# Tuning a minibinder against a radical SAM protein

The starting design is a 64-residue minibinder that sits against a radical SAM core domain-containing protein from Amycolatopsis, using two strands and a helix. All structures and binding outcomes here are computed predictions, and none comes from an experiment.

Target sequence: MELLNLHRIVDVTLAEGPGARCAVWTQGCSVRCPGCFNPQTWSTRGGFSLSWQDLAARVLAVSGIEGVTLLGGEPFDQAGPLGLFAAAVRSAGLSVMTFTGHVLEDLPPSLLVDSTDLLVDGPFLADRPEPSRPWVGSANQRFRFLTDRYDESIFATPNRLELTIARDGAIELNGFATTEVLEALLEGERR

Starting binder: MLRVDGMQIPLSLQPGFEDLTEEEKVQRAVDFFKGFAKRLKEKGITTVQVIARVLGSDLQYRNN

Backbone model:
């Protein structure tokens, strides 16, 4: 049984790819792009363990999703068990979207590549901000349509910021924001 | 554009919030989100779509 080291799971999100998806962040990153949004995911320590089979069972129990999005640190640092997970959920009818800091042409053959419908490849480059496409931070990142599941029509999707408001009144954010959006959110706090 | 994954923010909703009924909690959360969406509209900010999920339910509130 092969274990995954995971940072975070969001069972249903509209902010991490086309449609409603389960988003899974891996823990550990060998790429470590300067200015990365998630440097807390770089270390191989600090995550939690889950077998790829248990992750698949969790994801397949979620209602109302069309696919999974694999993010994190670097998903390809765990391509073995993550590839088995991706193949399992894809055979059950879910799409697979995967982010990587590598360029596709530099990735060795793997079940993870073969089980991915949409790959977003390329390192984050803070000095090349993305002006228009969703889900990417820098203009060098590319969308690789590895199957017929998706095409460029997904670029009509807006970036989204999700606020989850808990029973104790806490708010957790997920998705994308500018500093102006975050400032507008916090203006309500001053009252 | 910044990715914000799991960022928690302190809010005025927390003092006294736990003592509210479920219906009052939902109403307070909706009012907070409407205030936020209104500020975005007043500032002309259109860079992101904002969605709220309230009290673990599938309710969504969008700033269109």
């Amino acid at each position: 049984m092969e274990l995954l080291n995971l940072h975070r799971i969001v069972d249903v999100t509209l902010a991490e790819g086309p449609g409603a998806r389960c988003a899974v962040w891996t823990q550990g990153c060998s790429v470590r792009c300067p200015g990365c949004f998630n440097p807390q995911t770089w270390s191989t320590r600090g995550g939690f363990s889950l077998s790829w089979q248990d992750l698949a069972a969790r994801v397949l129990a979620v209602s109302g999703i069309e696919g999974v999005t694999l993010l994190g640190g670097e998903p390809f640092d765990q391509a073995g068990p993550l590839g088995l997970f991706a193949a399992a959920v894809r055979s059950a009818g879910l799409s697979v979207m995967t982010f990587t800091g590598h360029v596709l042409e530099d990735l060795p053959p793997s079940l993870l590549v073969d089980s991915t419908d949409l790959l977003v490849d390329g390192p984050f480059l803070a000095d090349r901000p993305e002006p228009s496409r969703p889900w990417v931070g820098s203009a060098n990142q590319r969308f690789r349509f590895l199957t017929d599941r998706y095409d460029e029509s997904i670029f009509a999707t807006p970036n989204r910021l999700e606020l989850t408001i808990a029973r104790d009144g806490a708010i957790e954010l997920n998705g994308f924001a500018t500093t102006e959006v975050l400032e507008a959110l916090l203006e309500g706090e001053r009252r | 554009m910044l990715r914000v994954d799991g960022m928690q923010i302190p809010l005025s909703l927390q003092p006294g919030f736990e003592d509210l009924t479920e219906e009052e909690k939902v109403q307070r959360a909706v009012d907070f989100f409407k205030g936020f969406a209104k500020r975005l509209k007043e500032k002309g900010i259109t860079t992101v779509q904002v969605i709220a999920r309230v009290l673990g339910s599938d309710l969504q509130y969008r700033n269109n």

The binder's first strand pairs with the target backbone from L173 to A177, and its second strand does the same from N159 to I165. The binder's helix lays F32, F36 and L40 across a hydrophobic surface that includes target L163, I171, V181, A184 and L185. Charged target residues, among them E16, R160, R167 and D168, lie around these contacts.

## Trial 1: I51K

How does the I51K variant bind compared with the starting design?

Prediction: It binds about as well.

In the binder's second strand, I51 rests against target L14, R160 and E162. Lysine keeps only E162 of these, but the backbone hydrogen bonds to L161 and L163 survive, which may explain the tolerance. The starting design stays.

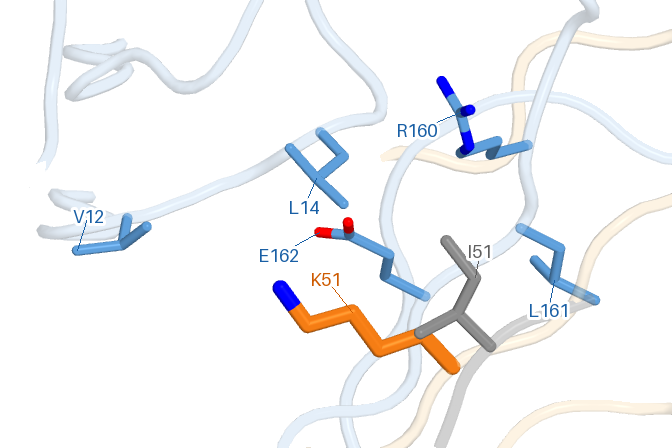
I51K near target L14, R160 and E162, with the old side chain in gray, the new one in orange and target residues in blue. The close-ups each come from a single predicted structure, whose polar contacts are dashed; the description keeps to bonds found in a majority of the models.

## Trial 2: I9L/E18K

Is I9L/E18K likely to make the binder stickier?

Prediction: Yes, likely stickier.

Both positions lie in binder loops. L9 holds target I171 and L185 as isoleucine did, trading L173 for E189. E18 placed a negative charge beside target D168, and lysine stays in contact without that repulsion. Charge relief is a plausible cause, though neither substitution is tested alone. Both are carried forward.

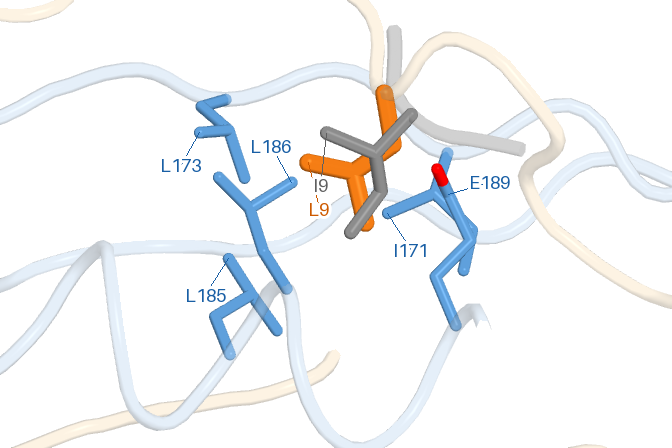
I9L beside target I171, L173, L185 and E189.

## Trial 3: F36W/L40M/V50N

Does F36W/L40M/V50N enhance binding over the best design so far?

Prediction: No, it greatly reduces binding.

On the binder's helix, W36 keeps phenylalanine's hydrophobic partners and adds target L161, while M40 still meets V181. In the second strand, N50 all but loses valine's contact with target L161. Crowding by tryptophan or a polar group in greasy surroundings could be responsible. All three are dropped.

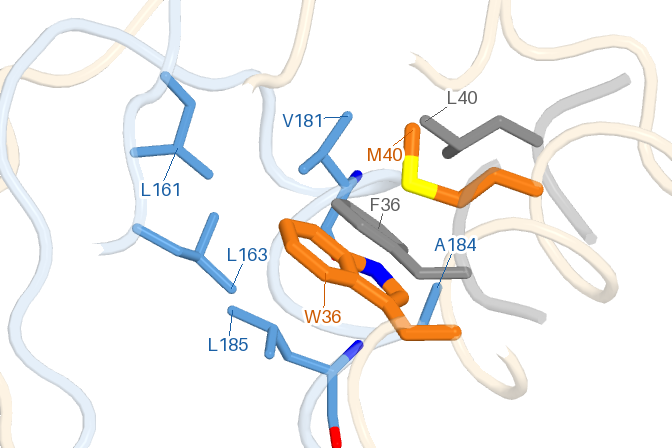
F36W and L40M with target L161, L163, V181, A184 and L185.

## Trial 4: R3W/V4S

Would R3W/V4S disrupt binding?

Prediction: Yes, binding is weakened.

In the first strand, binder R3 forms a salt bridge with target E16 and a hydrogen bond to the W135 backbone. Tryptophan lies against the nearby aromatic residues but makes neither bond. Serine keeps V4's backbone pairing while losing its packing against target L173, N174 and L182. Either loss could matter, and the pair is discarded.

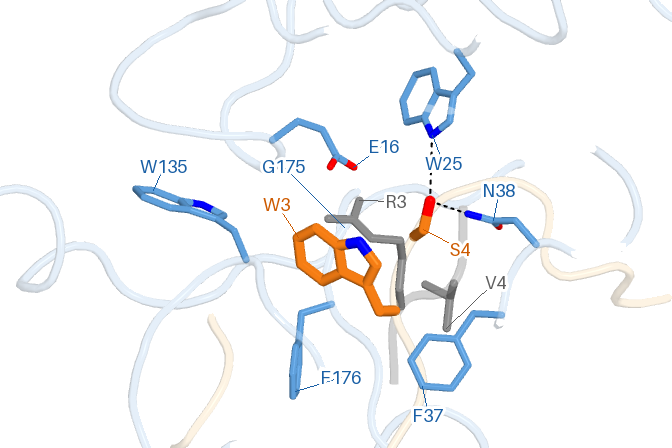
R3W and V4S among target E16, F37, W135, G175 and F176.

## Trial 5: D5Y/A29M

How does the D5Y/A29M variant compare with the best design so far?

Prediction: It binds much more weakly.

Binder D5, also in the first strand, hydrogen-bonds to target W25 and the G175 backbone. Tyrosine gives up those bonds and presses against H7, W25, N38 and T41. On the helix, M29 touches target I165 as alanine did. Either new side chain may be too bulky, and neither is kept.

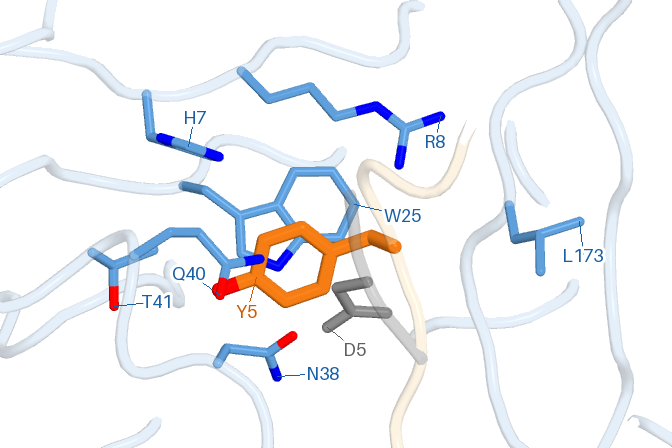
D5Y surrounded by target H7, W25, N38 and T41.

## Trial 6: V4A/F17E

Is V4A/F17E likely to make the binder stickier?

Prediction: No, likely about the same.

A4 retains target L173 and the backbone bond to G175, but no longer reaches N174 or L182. In a binder loop, E17 gives up phenylalanine's contacts with target R167, D168 and G169. These contacts seem dispensable, unless the two effects cancel. The best design so far stands.

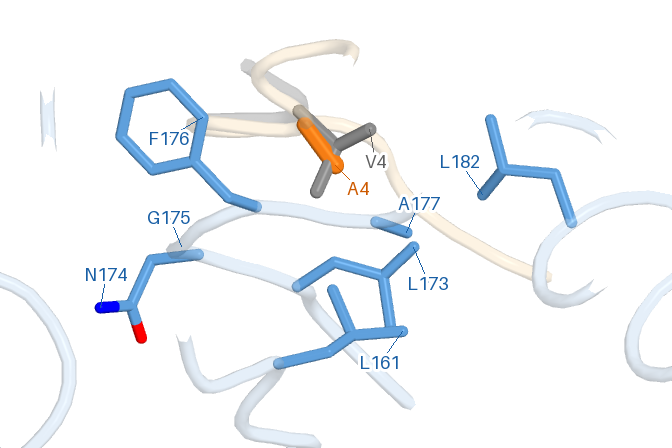
V4A near target L173, N174, G175 and L182.

## Trial 7: R3M/D5E/R62Y

Does R3M/D5E/R62Y enhance binding?

Prediction: No, it reduces binding.

M3 touches only target F176, losing the bonds to E16 and W135. E5 still hydrogen-bonds to target W25, and Y62, in the binder's third strand, removes a positive charge near target R160. Losing R3 is a reasonable suspect, as in trial 4, but its effect is not isolated. None is retained.

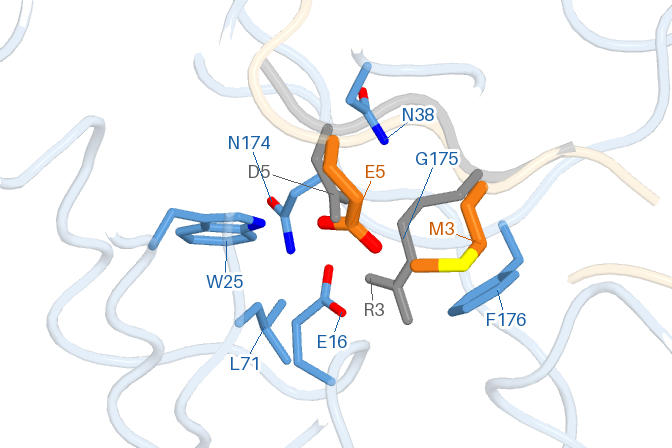
D5E and R3M with target E16, W25, N38 and F176.

## Trial 8: R3D/S12M/K43G

Would R3D/S12M/K43G disrupt binding?

Prediction: Yes, severely.

The variant cannot be placed reliably on the target, so only the old contacts offer clues. D3 would put an acid where arginine paired with target E16. G43 removes a salt bridge to target E187 and may loosen the binder's helix. M12 replaces a loop serine that touched target A170 and E189. The variant is set aside.

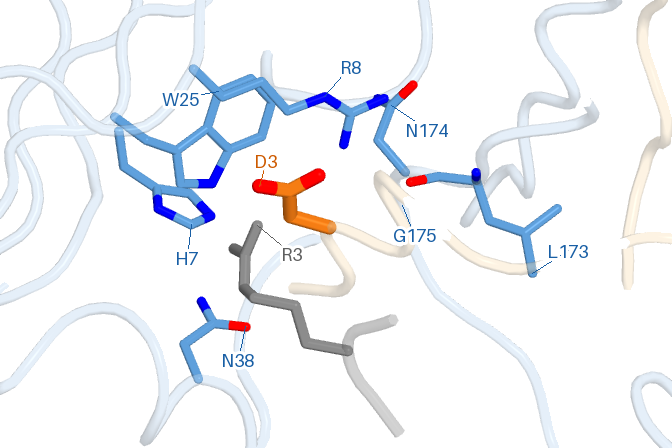
R3D, with the variant laid onto the earlier design's pose, near target H7, R8, W25 and N38.

## Trial 9: E22W

How does the E22W variant bind relative to the best design so far?

Prediction: It binds more weakly.

E22, on the binder's helix, forms a salt bridge with target R167. Tryptophan leans on A166 and R167 but cannot pair with the charge. This single substitution suggests that the salt bridge is worth more than the added packing, so E22 stays.

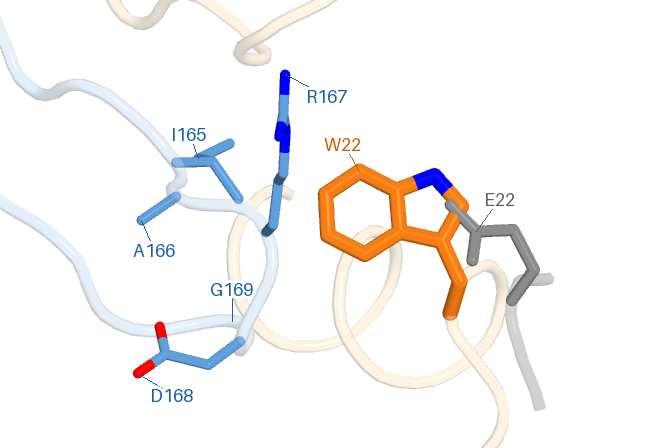
E22W beside target A166 and R167, with the old binder laid onto the new pose.

## Trial 10: D5N

Is D5N likely to make the binder stickier?

Prediction: Yes, it likely binds more tightly.

Binder D5 sits close to another acid, target E16. Asparagine is nearly the same size but neutral, and it hydrogen-bonds to target R8 and N38 while staying against W25. Removing repulsion while keeping a compact polar group probably explains the gain, which comes even though binder R53 loses its salt bridge to target E162. D5N is carried forward.

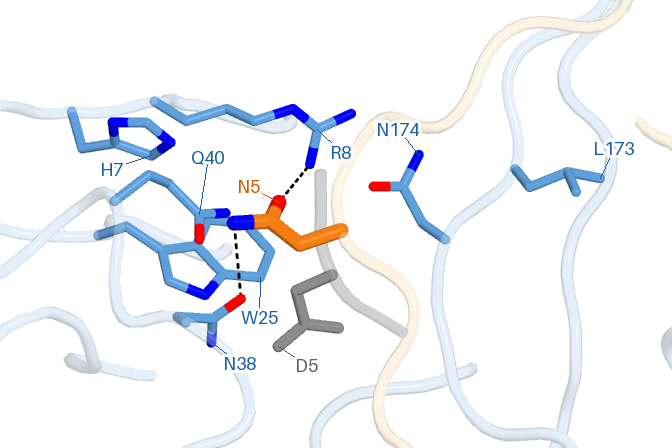
D5N among target R8, W25 and N38.

## Trial 11: L9I/L13K/Q49E

Does L9I/L13K/Q49E enhance binding?

Prediction: Yes, it enhances binding.

In the second strand, E49 turns a hydrogen bond with target R160 into a salt bridge. Binder position 9 returns to isoleucine with the same partners, and loop position 13 has no lasting target contact before or after. The salt bridge is the most visible change, but this trial cannot assign credit. All three join the best design so far.

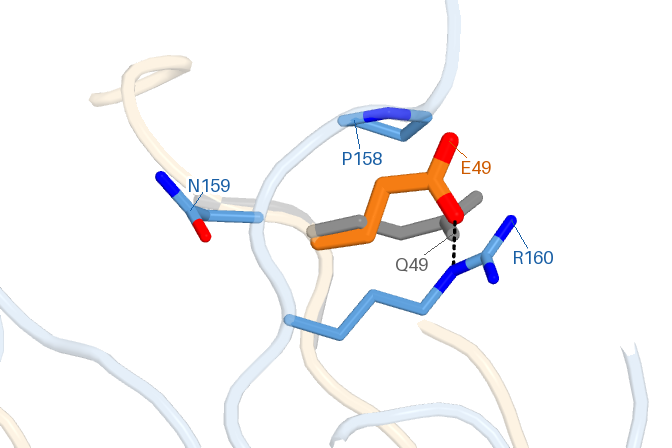
Q49E alongside target P158, N159 and R160.

## Trial 12: V4A/L11A

Would V4A/L11A disrupt binding?

Prediction: No, binding looks undisturbed.

A4 loses target L161 but keeps L173 and its backbone pairing. In the following loop, A11 touches target G169 where leucine touched I171. Small nonpolar side chains appear sufficient here, but they bring no gain and are not adopted.

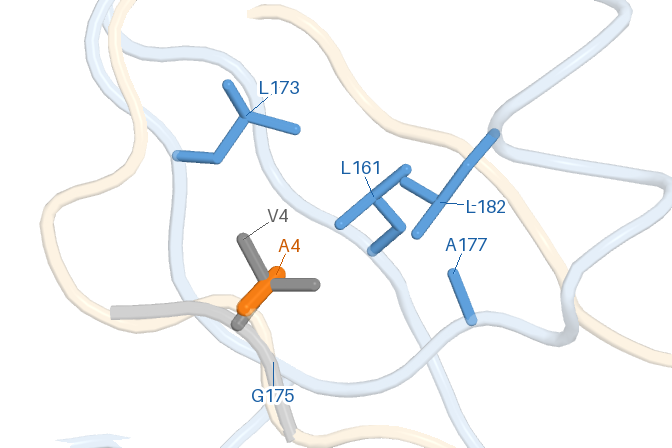
V4A near target L161, L173 and G175.

## Trial 13: E49Q

How does the E49Q variant compare with the best design so far?

Prediction: It binds about equally well.

Restoring glutamine swaps the salt bridge to target R160 for a hydrogen bond and preserves the backbone bonds to N159 and L161. The charge at binder position 49 therefore seems to add little. Trial 11's gain may owe more to L9I or L13K, though their contacts do not show how. E49 stays.

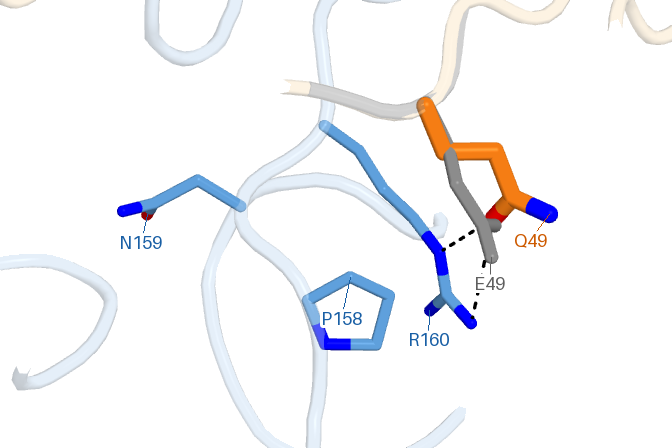
E49Q alongside target P158, N159 and R160.

## Trial 14: I9M/F36L

Is I9M/F36L likely to make the binder stickier?

Prediction: No, likely far less sticky.

Binder F36 spans target L161, V181, A184 and L185, whereas leucine reaches only the last two. M9 exchanges target L173 for E189. Both substitutions thin the hydrophobic packing, which probably accounts for the drop, and both are discarded.

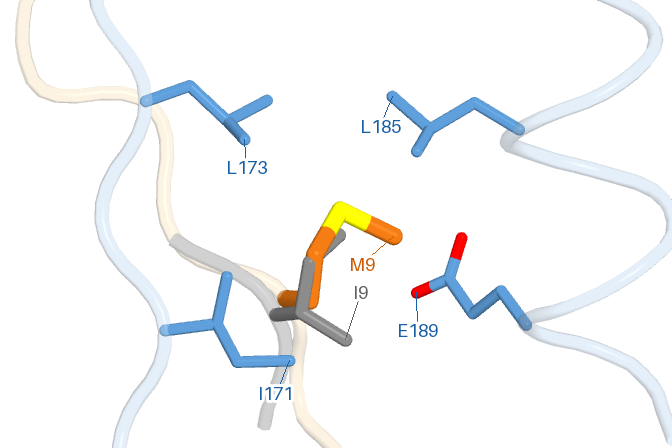
I9M with target I171, L173, L185 and E189.

## Trial 15: F36V/E49V

Does F36V/E49V enhance binding?

Prediction: No, it reduces binding.

Of phenylalanine's partners, V36 retains only target L185. V49 keeps the strand pairing and touches target R160, but makes no polar bond to it. An underfilled site at binder position 36 is a likely cause, though V49 may contribute. Neither is kept.

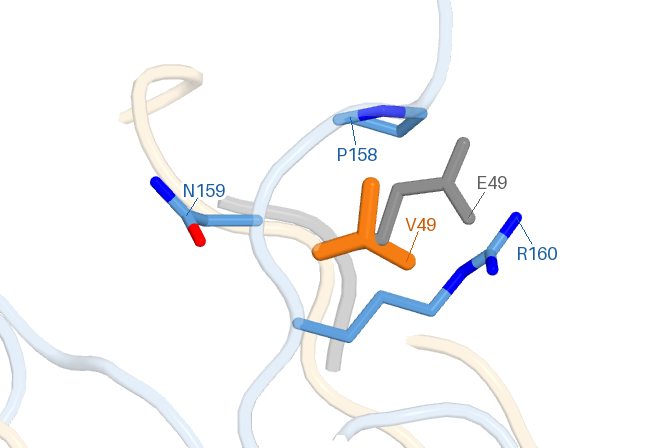
E49V next to target P158, N159 and R160.

## Trial 16: F36I/L40P

Would F36I/L40P disrupt binding?

Prediction: Yes, binding is badly disrupted.

I36 falls short of target L161 and V181, and P40 loses leucine's hold on V181. Proline also lacks the backbone NH that a helix relies on, so it may distort the binder itself. The pair is dropped.

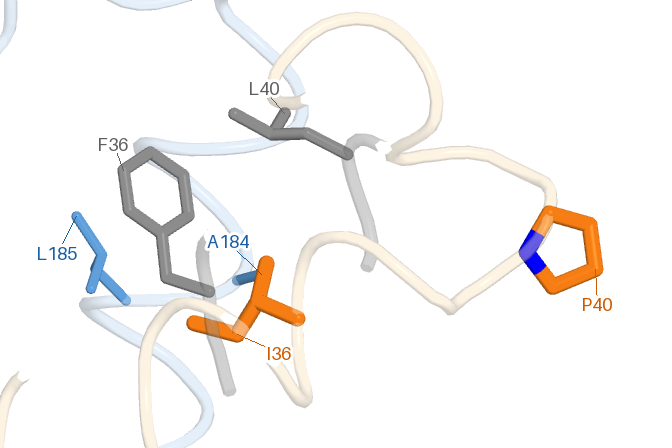
F36I and L40P near target A184 and L185, with the old binder laid onto the new pose.

## Trial 17: F32M/T47M

How does the F32M/T47M variant bind compared with the best design so far?

Prediction: It binds more weakly.

On the binder's helix, F32 covers target L163, I171, L185 and G188, while methionine holds only I171 and L185. Loop position 47 meets target T178 either way. The contacts point toward the lost aromatic ring without proving it responsible. Neither substitution is adopted.

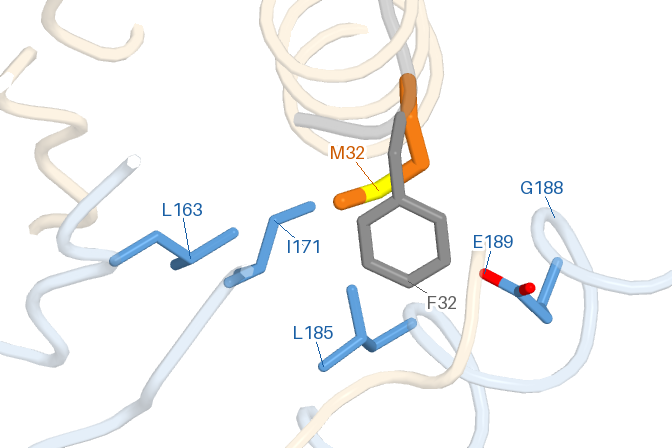
F32M among target L163, I171, L185 and G188.

## The final design

The best design overall comes from trial 11 and is predicted to bind far better than the start, with a confidently modelled interface. It carries D5N/L13K/E18K/Q49E, position 9 having returned to isoleucine.

Final binder: MLRVNGMQIPLSKQPGFKDLTEEEKVQRAVDFFKGFAKRLKEKGITTVEVIARVLGSDLQYRNN

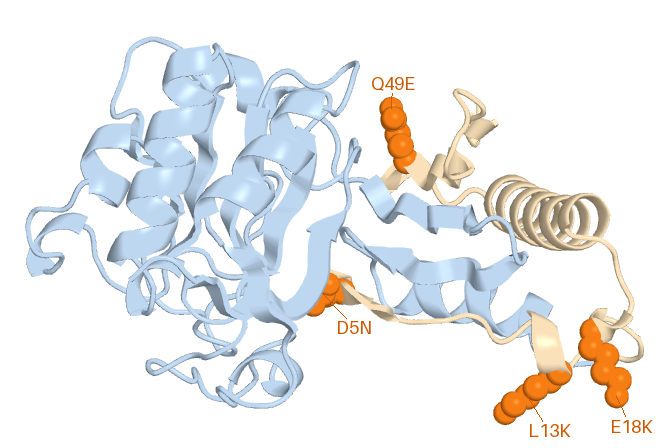
The final complex, with the target in pale blue, the binder in pale orange and side chains that differ from the start as orange spheres.

## What this target wants from a binder

The predictions favor two strands paired with the target backbone, plus a helix that fills the hydrophobic surface around target L161, L163, I171, V181 and L185. Phenylalanine looks best at binder positions 32 and 36, supported by L40 and by isoleucine or leucine at 9. Every replacement of F36 fares worse, although each comes with other substitutions.

At the polar edges, the predictions favor binder R3 facing target E16, a compact, neutral asparagine at position 5, and E22 facing target R167. The evidence for 5 and 22 is clearest, since each is changed alone. Lysines at binder positions 13 and 18 accompany predicted gains, while 49 accepts glutamate or glutamine. Positions 4, 11, 17 and 51 tolerate some change.

The things to avoid appear to be acids near target E16 or D168, trading the salt bridges of binder R3 or E22 for hydrophobic bulk, shrinking the helix's aromatic side chains, and putting proline or glycine into that helix.